Biochemist: The target is coiled-coil domain-containing protein 115 from Polyphaga, possibly a single domain of it, and the binder is a 65-residue minibinder.

Target: MSEELEKVCETLDKLTLDALTLMEEQIQLKLSLENAMVAGESNLAKTRYILGQNSVSVLQLPSEDAEMTANVKVVDKSEKYLDCKAVEIQKCGGEDVPNPLKWFGVLVPQNLHNAQKMFTQAINYVVDSVNVQRKLEETCVKLKQLKEYKKELLG

Starting design: RRYYFPAIAEFFAEELEEIERKLPRLRGGPRSRSGGRRRSREELKMIAELIKYLKKRLQRERDAR

Here is the predicted structure of the unmutated complex.
């Protein structure tokens, strides 16, 4: 009786420490998710401001893709330069002052790449948070069951 | 009064329940309203400090056993 009760209390304390650790992880994931979302939105807003409102497709409807096709003369070069800017700008100024113009092209795609990177990280934080929440719920169920068992042992 | 043997966690039961109630849940979605989220962020940091304190205290009491 006394030995079994002591073991129950030790298990309750261990499960409580586990739950506190999971709660701490959940808080850190929430804060990290918010940071990633803010950073991603900031980079995306800067990209939209630099390139104009019609060129940011991450948040745009599918009709933006059709409009991008219609602007092939300008947007096609910009998007191809955005995808391969570090490589393909040489036709516009790849000799005399290639670095300054290349720098501009590289900087503009970088904000968009940074935004995508942050949103991808945010998705990972969401997945982790779901897993932590499930483990926390399981731990809380075990705690409730063990507390009831302790009450039965006390009579 | 022979074998009264409270789990150390029972001394913090109210704090633990309050902390769990205040934690954000993904079922409501990760999207948030701006005003309430800023106050919630400061609360989350305070809750995290409380959790660290409780973990240290609980572990120290267990080690003393």
């Amino acid at each position: 009786m006394s030995e079994e009760l002591e073991k129950v209390c030790e298990t309750l304390d261990k499960l409580t420490l586990d739950a506190l650790t999971l709660m701490e992880e959940q808080i850190q994931l929430k804060l990290s998710l918010e940071n990633a979302m803010v950073a991603g939105e900031s980079n995306l807003a800067k990209t939209r401001y630099i390139l104009g409102q019609n060129s940011v497709s991450v948040l745009q409807l599918p009709s933006e893709d059709a409009e991008m096709t219609a602007n092939v003369k300008v947007v096609d070069k910009s998007e191809k330069y955005l995808d391969c800017k570090a490589v393909e700008i040489q036709k516009c100024g790849g000799e005399d002052v290639p670095n300054p113009l290349k720098w501009f092209g590289v900087l503009v795609p970088q904000n968009l790449h940074n935004a995508q990177k942050m949103f991808t990280q945010a998705i990972n934080y969401v997945v982790d948070s779901v897993n932590v929440q499930r483990k926390l719920e399981e731990t809380c169920v075990k705690l409730k069951q063990l507390k009831e068992y302790k009450k039965e042992l006390l009579g | 009064r022979r074998y009264y043997f409270p789990a150390i966690a029972e001394f913090f039961a109210e704090e633990l329940e309050e902390i769990e109630r205040k934690l954000p849940r993904l079922r409501g979605g990760p999207r948030s309203r701006s005003g309430g989220r800023r106050r919630s962020r400061e609360e989350l940091k305070m809750i995290a400090e409380l959790i660290k304190y409780l973990k240290k205290r609980l572990q120290r009491e267990r080690d003393a056993r």

How does the design sit?

Structural biologist: In this conversation, structures and binding effects alike are computed rather than measured. The binder lays two helices and an N-terminal loop along a helical stretch of the target. Its Leu16, Leu23, Leu44, Ile51 and Leu58 cover a largely hydrophobic strip that includes target Thr16, Leu17, Leu20, Met23 and Ile27. Around that strip, binder Glu10, Arg41 and Lys55 form salt bridges with target Lys150, Glu34 and Glu24, respectively.

Biochemist: What does I8V do, at the start of the binder's first helix?

Structural biologist: The mutant is a better predicted binder and becomes the working design. Val8 keeps the backbone hydrogen bond that Ile8 makes to target Asp13 and also packs against that residue. The shorter side chain may let the helix end sit closer.

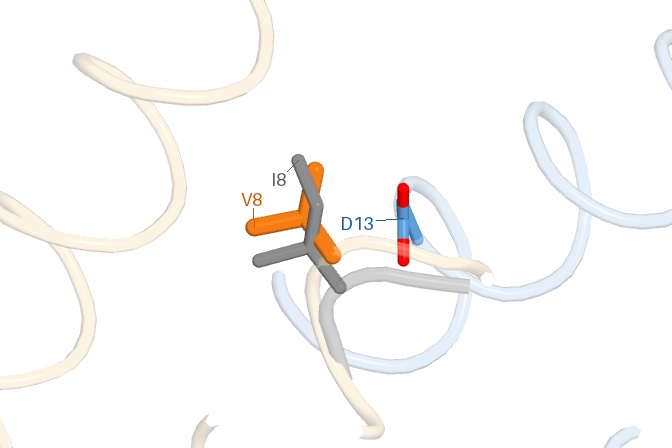
I8V beside target Asp13, with the old side chain gray, the new one orange and target residues blue. Only one of the repeated predictions is pictured each time, with dashes for its possible hydrogen bonds; some don't hold up in repeat predictions, and the text doesn't count them.

Biochemist: And K55R+R62Y, both in the second helix?

Structural biologist: That is a much poorer predicted binder. Arg55 still rests on target Leu20 and Thr21, but lacks the lysine's hydrogen bond to Thr21, salt bridge to Glu24 and contact with Leu17. Tyr62 keeps the arginine's contacts with target Asp13 and Leu17 and adds Glu10 and Lys14. The lost polar bonds are plausible culprits, though either mutation could contribute.

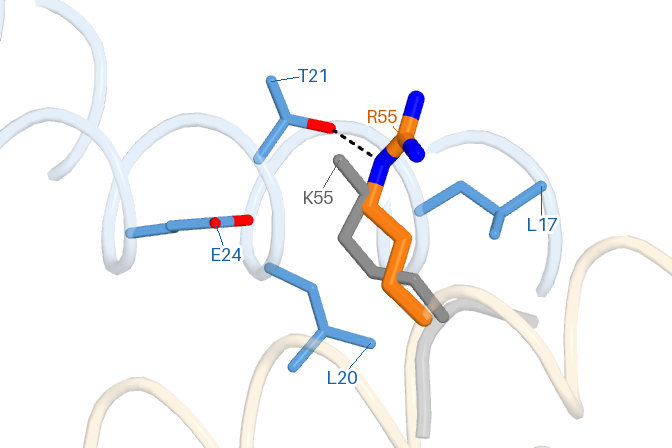
K55R with target Leu17, Leu20, Thr21 and Glu24.

Biochemist: What about L23F, in the first helix?

Structural biologist: It is predicted to be severely damaging. Binder Leu23 lies against target Met23 and Ile27, whereas Phe23 finds no stable partner. The binder shifts, its Phe5 takes over that patch, and its Val8 leaves target Asp13. The larger ring apparently fits poorly in these surroundings.

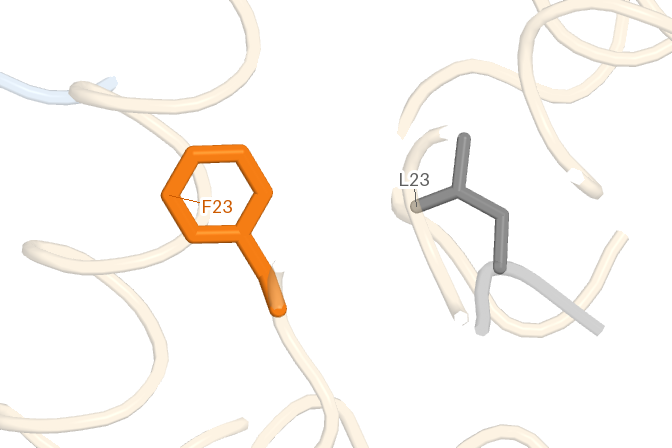
L23F, with the old binder laid onto the new pose and no target residue near enough to draw.

Biochemist: How does I19V+R62Y fare, with a mutation in each helix?

Structural biologist: The pair is predicted to diminish binding sharply. Binder Ile19 grazes target Leu20 and Met23, and valine grazes only Met23. Tyr62 gains a hydrogen bond to target Glu10, but both it and binder Lys55 lose target Leu17. Both R62Y mutants remove a positive charge beside target Asp13, which may matter, though neither isolates it.

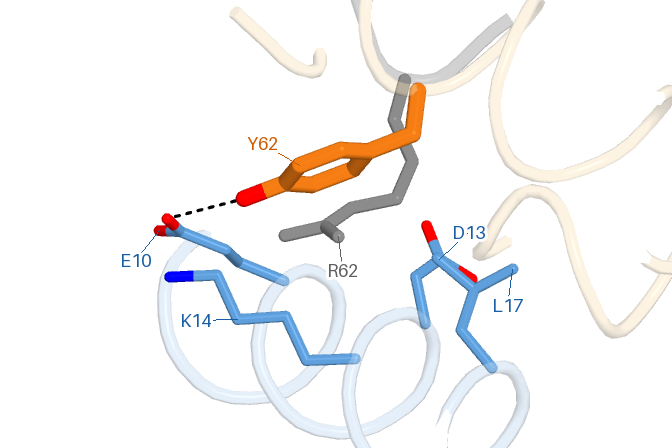
R62Y with target Glu10, Asp13, Lys14 and Leu17.

Biochemist: Take Y3I+K55E, in the loop and second helix.

Structural biologist: This mutant is a far poorer predicted binder, with no reliable placement on the target. Binder Tyr3 ordinarily touches target Ser2, while binder Lys55 pairs with target Glu24. Glutamate would turn that attraction into repulsion, a likely cause, although Y3I may share the blame.

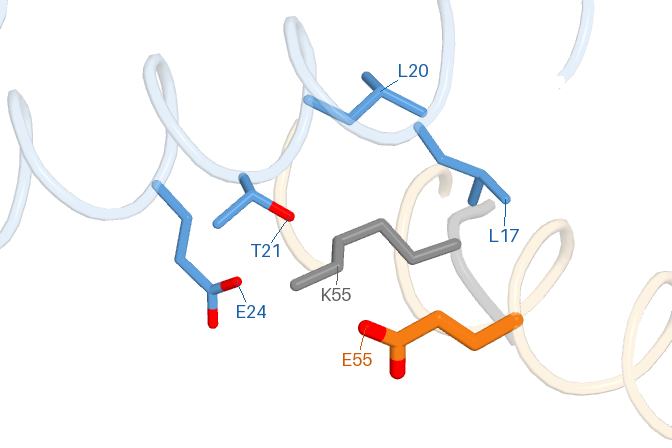
K55E laid onto the earlier pose, with target Leu17, Leu20, Thr21 and Glu24.

Biochemist: What happens with L16D, midway along the first helix?

Structural biologist: It is predicted to be highly damaging, and the binder's position becomes uncertain. Leu16 covers target Thr16 and Leu20. Aspartate would remove that nonpolar surface and bury a charge, which is probably too costly.

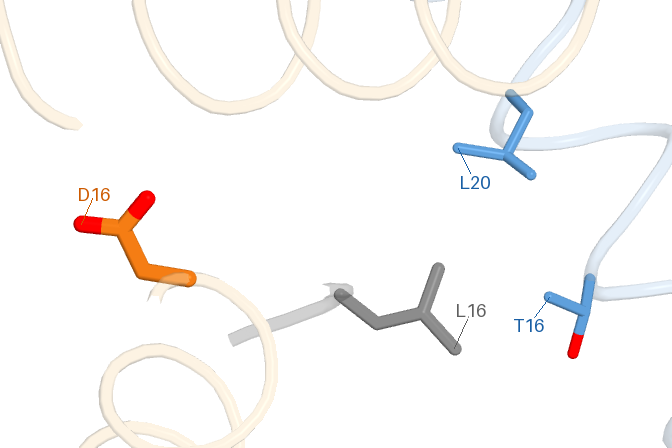
L16D laid onto the earlier pose, with target Thr16 and Leu20.

Biochemist: And F5E+P6N, in the N-terminal loop?

Structural biologist: Together they are predicted to boost binding, and both join I8V in the working design. Binder Phe5 touches target Leu5 and Glu6. Its glutamate replacement keeps Leu5 and gains a backbone hydrogen bond to target Lys150. Binder Asn6, like the proline, only brushes target Cys9 and Lys150. A freer backbone or a negative charge near the lysine could help, but the credit cannot be divided.

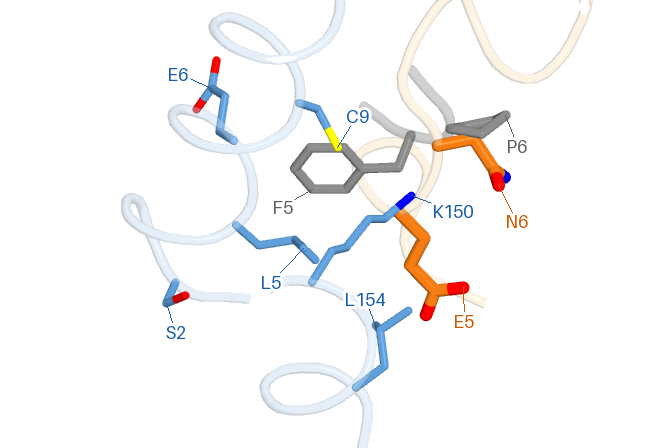
F5E+P6N with target Ser2, Leu5, Glu6, Cys9, Lys150 and Leu154.

Biochemist: What of A9T+I51V, again spanning both helices?

Structural biologist: They are predicted to diminish binding greatly, leaving no dependable pose. Binder Ala9 sits against target Thr16, its backbone bonded to target Asp13, and binder Ile51 covers target Leu20 and Met23. Threonine might crowd the first site, and valine might underfill the second.

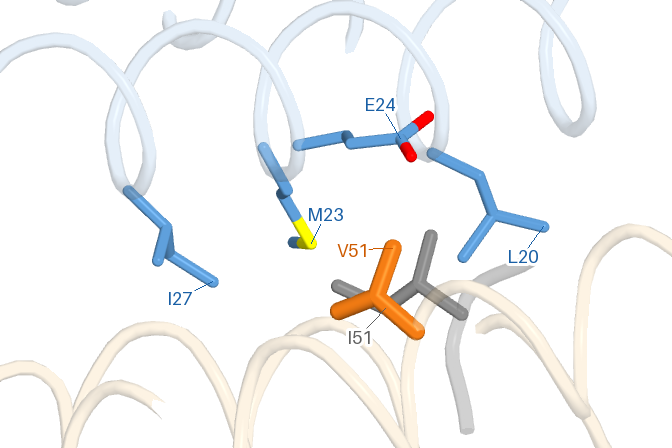
I51V with target Leu20, Met23, Glu24 and Ile27.

Biochemist: How about E10I, early in the first helix?

Structural biologist: A much poorer predicted binder results, and its docking is unresolved. Isoleucine cannot make the salt bridge from binder Glu10 to target Lys150, which suggests that this charge pair helps hold the binder in place.

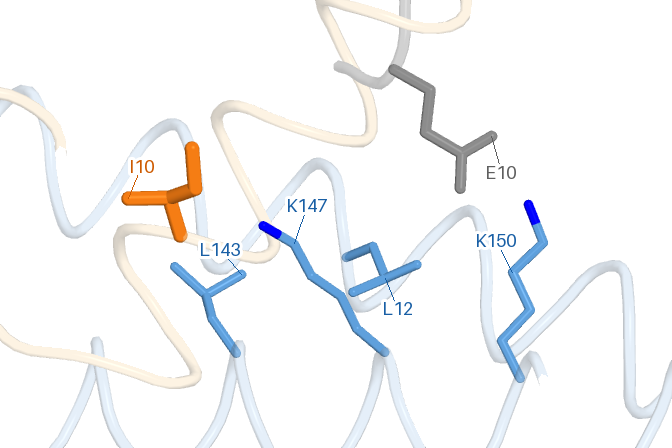
E10I laid onto the earlier pose, with target Leu12, Leu143, Lys147 and Lys150.

Biochemist: And R41T, in the second helix?

Structural biologist: The mutation is predicted to be very damaging. Arg41 lies across target Leu31, pairs with Glu34 and hydrogen-bonds to Asn35. Threonine, short and uncharged, scarcely reaches Leu31 and Glu34. The binder shifts, and its Leu23 and Lys55 lose target Ile27 and Leu17, respectively, so the arginine seems to steady the wider interface.

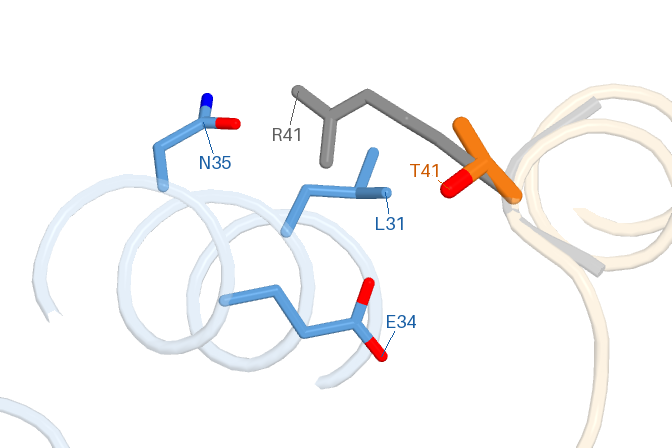
R41T with target Leu31, Glu34 and Asn35.

Biochemist: What follows from I19E+L26E, on the first-helix side?

Structural biologist: The combination is predicted to diminish binding severely, with no trustworthy arrangement of the complex. Binder Ile19 borders target Leu20 and Met23, and binder Leu26 contacts target Ile27 and Lys30. Carboxylates probably suit this mostly greasy surface badly, even with a lysine nearby, but their separate effects are unknown.

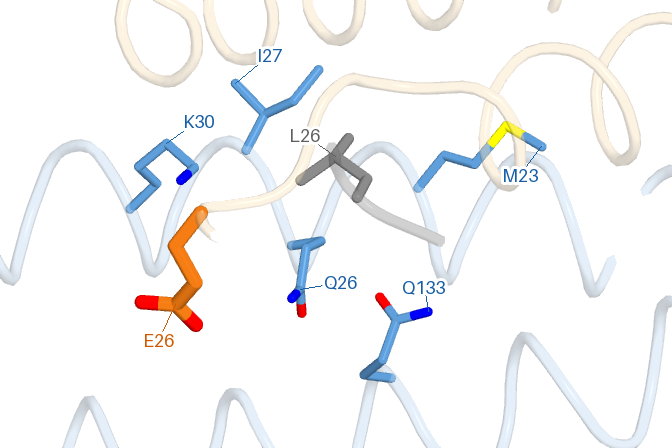
L26E laid onto the earlier pose, with target Met23, Gln26, Ile27, Lys30 and Gln133.

Biochemist: Consider A7T+K55R, in the loop and second helix.

Structural biologist: It is a far poorer predicted binder. Thr7 keeps the alanine's contacts with target Cys9 and Leu12. Arg55 retains the salt bridge to target Glu24 this time, but again loses target Leu17 and the hydrogen bond to Thr21. Binder Tyr4, Leu23 and Leu54 also lose contacts. Lysine's shape may matter as well as its charge, though K55R never appears alone.

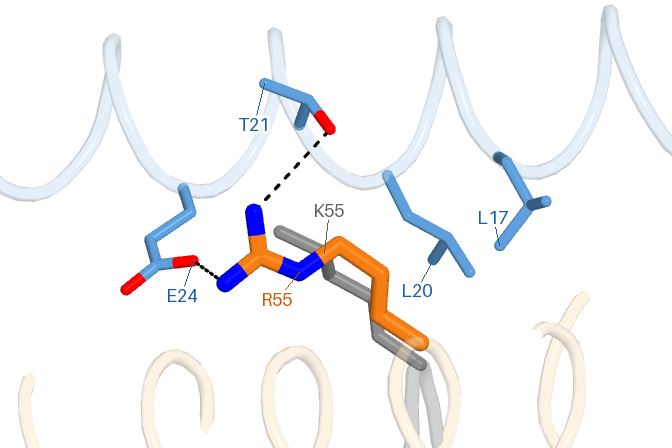
K55R with target Leu17, Leu20, Thr21 and Glu24.

Biochemist: What does A9V+L54F do, across the two helices?

Structural biologist: That pairing is predicted to be strongly damaging. Val9 still touches target Thr16 but loses the alanine's backbone bond to Asp13, and Phe54 only skims target Leu20, which the leucine packs against. The binder moves, and its Glu5 lets go of target Lys150. As with threonine, branching at position 9 may cause crowding, but L54F could also be responsible.

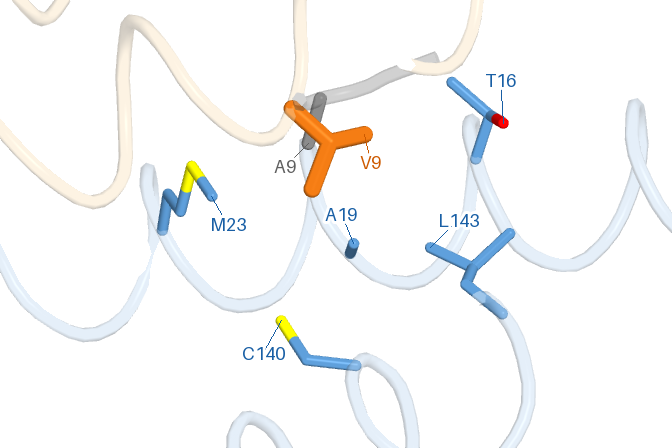
A9V, with the old binder laid onto the new pose, near target Thr16, Ala19, Met23, Cys140 and Leu143.

Biochemist: And L23F+R27M, a turn apart in the first helix?

Structural biologist: This mutant is predicted to be advantageous, and both mutations enter the working design. Phe23 keeps the leucine's contacts with target Met23 and Ile27 and adds Gln26 and Leu136. Met27 trades the arginine's backbone hydrogen bond to target Gln133 for packing on target Gln26, Ile27 and Lys30. Binder Ile19 settles onto target Met23, although binder Leu44, Ile47 and Leu54 each lose some contact.

Biochemist: Why does L23F behave differently here?

Structural biologist: The flexible, nonpolar methionine may accommodate the ring and complete a hydrophobic patch. However, the loop has also changed since the L23F mutant, and R27M is never seen alone, so that remains an inference.

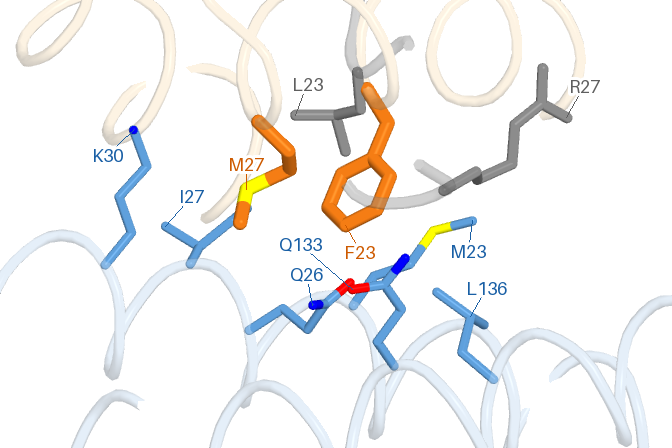
L23F+R27M with target Met23, Gln26, Ile27, Lys30, Gln133 and Leu136.

Biochemist: How does L58D fare, late in the second helix?

Structural biologist: It is predicted to diminish binding drastically, and no convincing pose emerges. Leu58 rests on target Asp13, Thr16 and Leu17. Aspartate would give up that hydrophobic packing and bring a like charge up to Asp13, both probably unfavorable.

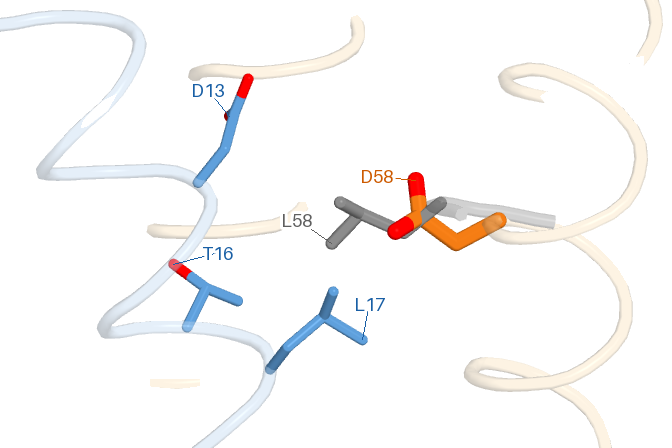
L58D with target Asp13, Thr16 and Leu17.

Biochemist: What about E10H, back in the first helix?

Structural biologist: The mutant is a much poorer predicted binder, again without a reliable placement. Histidine is polar but cannot supply the negative charge that binder Glu10 offers target Lys150. Taken with E10I, this points to a need for the carboxylate.

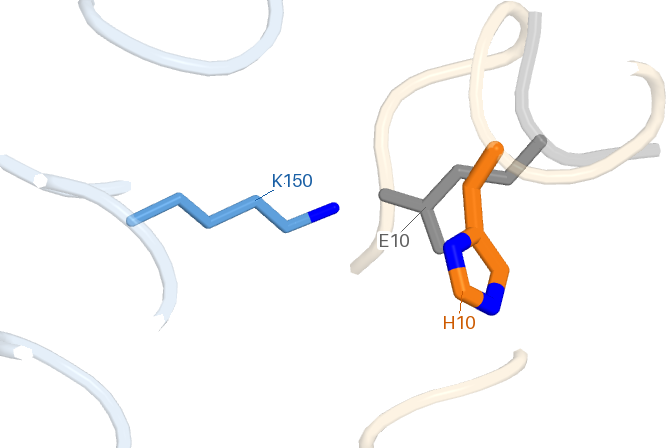
E10H with target Lys150.

Biochemist: And A7T+F23H, in the loop and first helix?

Structural biologist: These are predicted to be very damaging together. Thr7 again preserves the contacts with target Cys9 and Leu12, but His23 keeps only target Met23, losing Gln26, Ile27 and Leu136. A smaller, polar ring probably serves this patch poorly. A7T may contribute too, though its contacts do not show how.

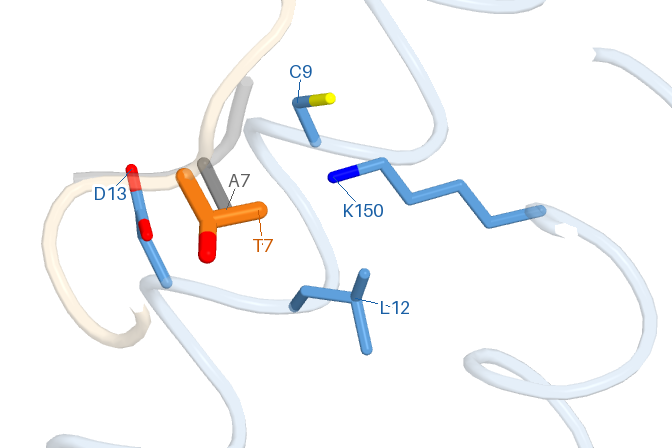
A7T with target Cys9, Leu12, Asp13 and Lys150.

Biochemist: What comes of F11L+M46E, one in each helix?

Structural biologist: They are predicted to be tolerated, with essentially no change, and the working design stays as it is. Neither position holds a lasting contact with the target before or after, which probably explains why even a new charge makes little difference.

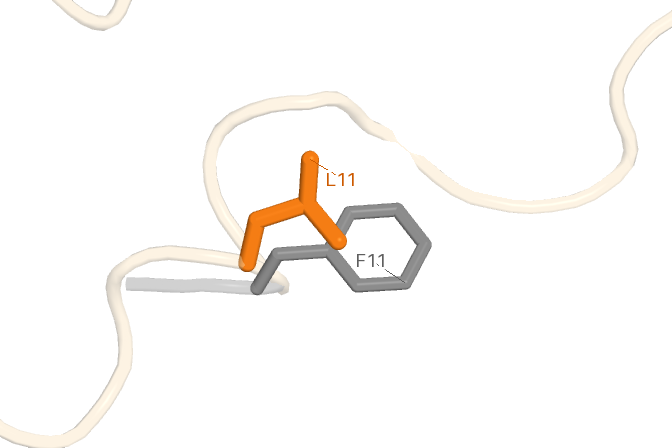
F11L, with no target residue near enough to draw.

Biochemist: How about F23H+K52E, also one in each helix?

Structural biologist: The pair is predicted to diminish binding heavily, and the pose becomes uncertain. Histidine again replaces the ring that covers target Met23, Gln26, Ile27 and Leu136. Binder Lys52 lies just within reach of target Glu24, which a glutamate could repel. Either may be responsible.

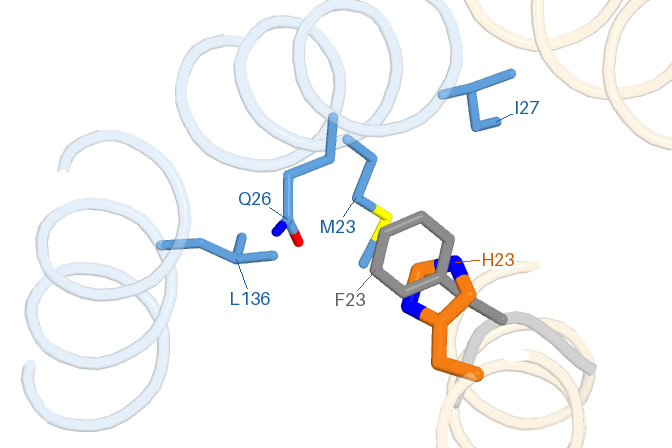
F23H laid onto the earlier pose, with target Met23, Gln26, Ile27 and Leu136.

Biochemist: Which design comes out best overall?

Structural biologist: The one carrying F5E+P6N+I8V+L23F+R27M. It is a far better predicted binder than the start, with a confidently modelled interface.

Final design: RRYYENAVAEFFAEELEEIERKFPRLMGGPRSRSGGRRRSREELKMIAELIKYLKKRLQRERDAR

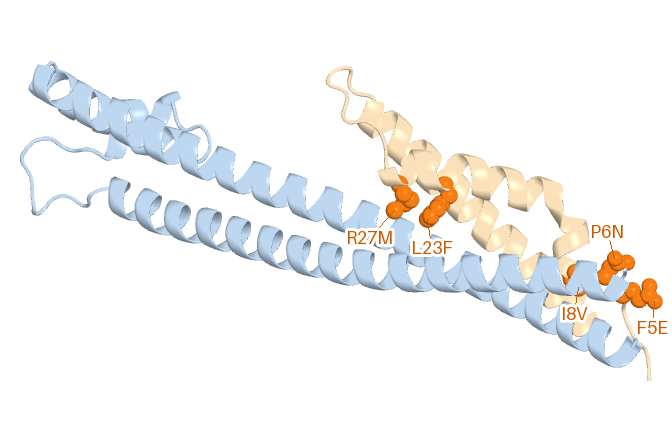
The final complex, with the target pale blue, the binder pale orange and side chains that differ from the start as orange spheres.

Biochemist: So what does this target want from a binder?

Structural biologist: The predictions favor a hydrophobic center held by well-placed charges. Binder Leu16, Ile51 and Leu58 cover the strip from target Thr16 to Met23, while binder Phe23 and Met27, favored as a pair, join Leu44 around target Ile27. At the edges, the binder's position 10 wants a carboxylate for target Lys150, position 41 a long, positive side chain for target Glu34 and Asn35, and position 55 apparently lysine for target Thr21 and Glu24. Compact Val8 and Ala9 present their backbone to target Asp13, and the preceding loop does well with Glu5 and Asn6 together.

The predictions argue against aspartate at binder positions 16 and 58, removing the salt bridges at 10 and 41, and introducing Phe23 by itself. With less certainty, since these appear only in combinations, they also disfavor Thr7, branching at 9, His23, Arg55, Tyr62, and new acidic residues facing the hydrophobic strip or target Glu24.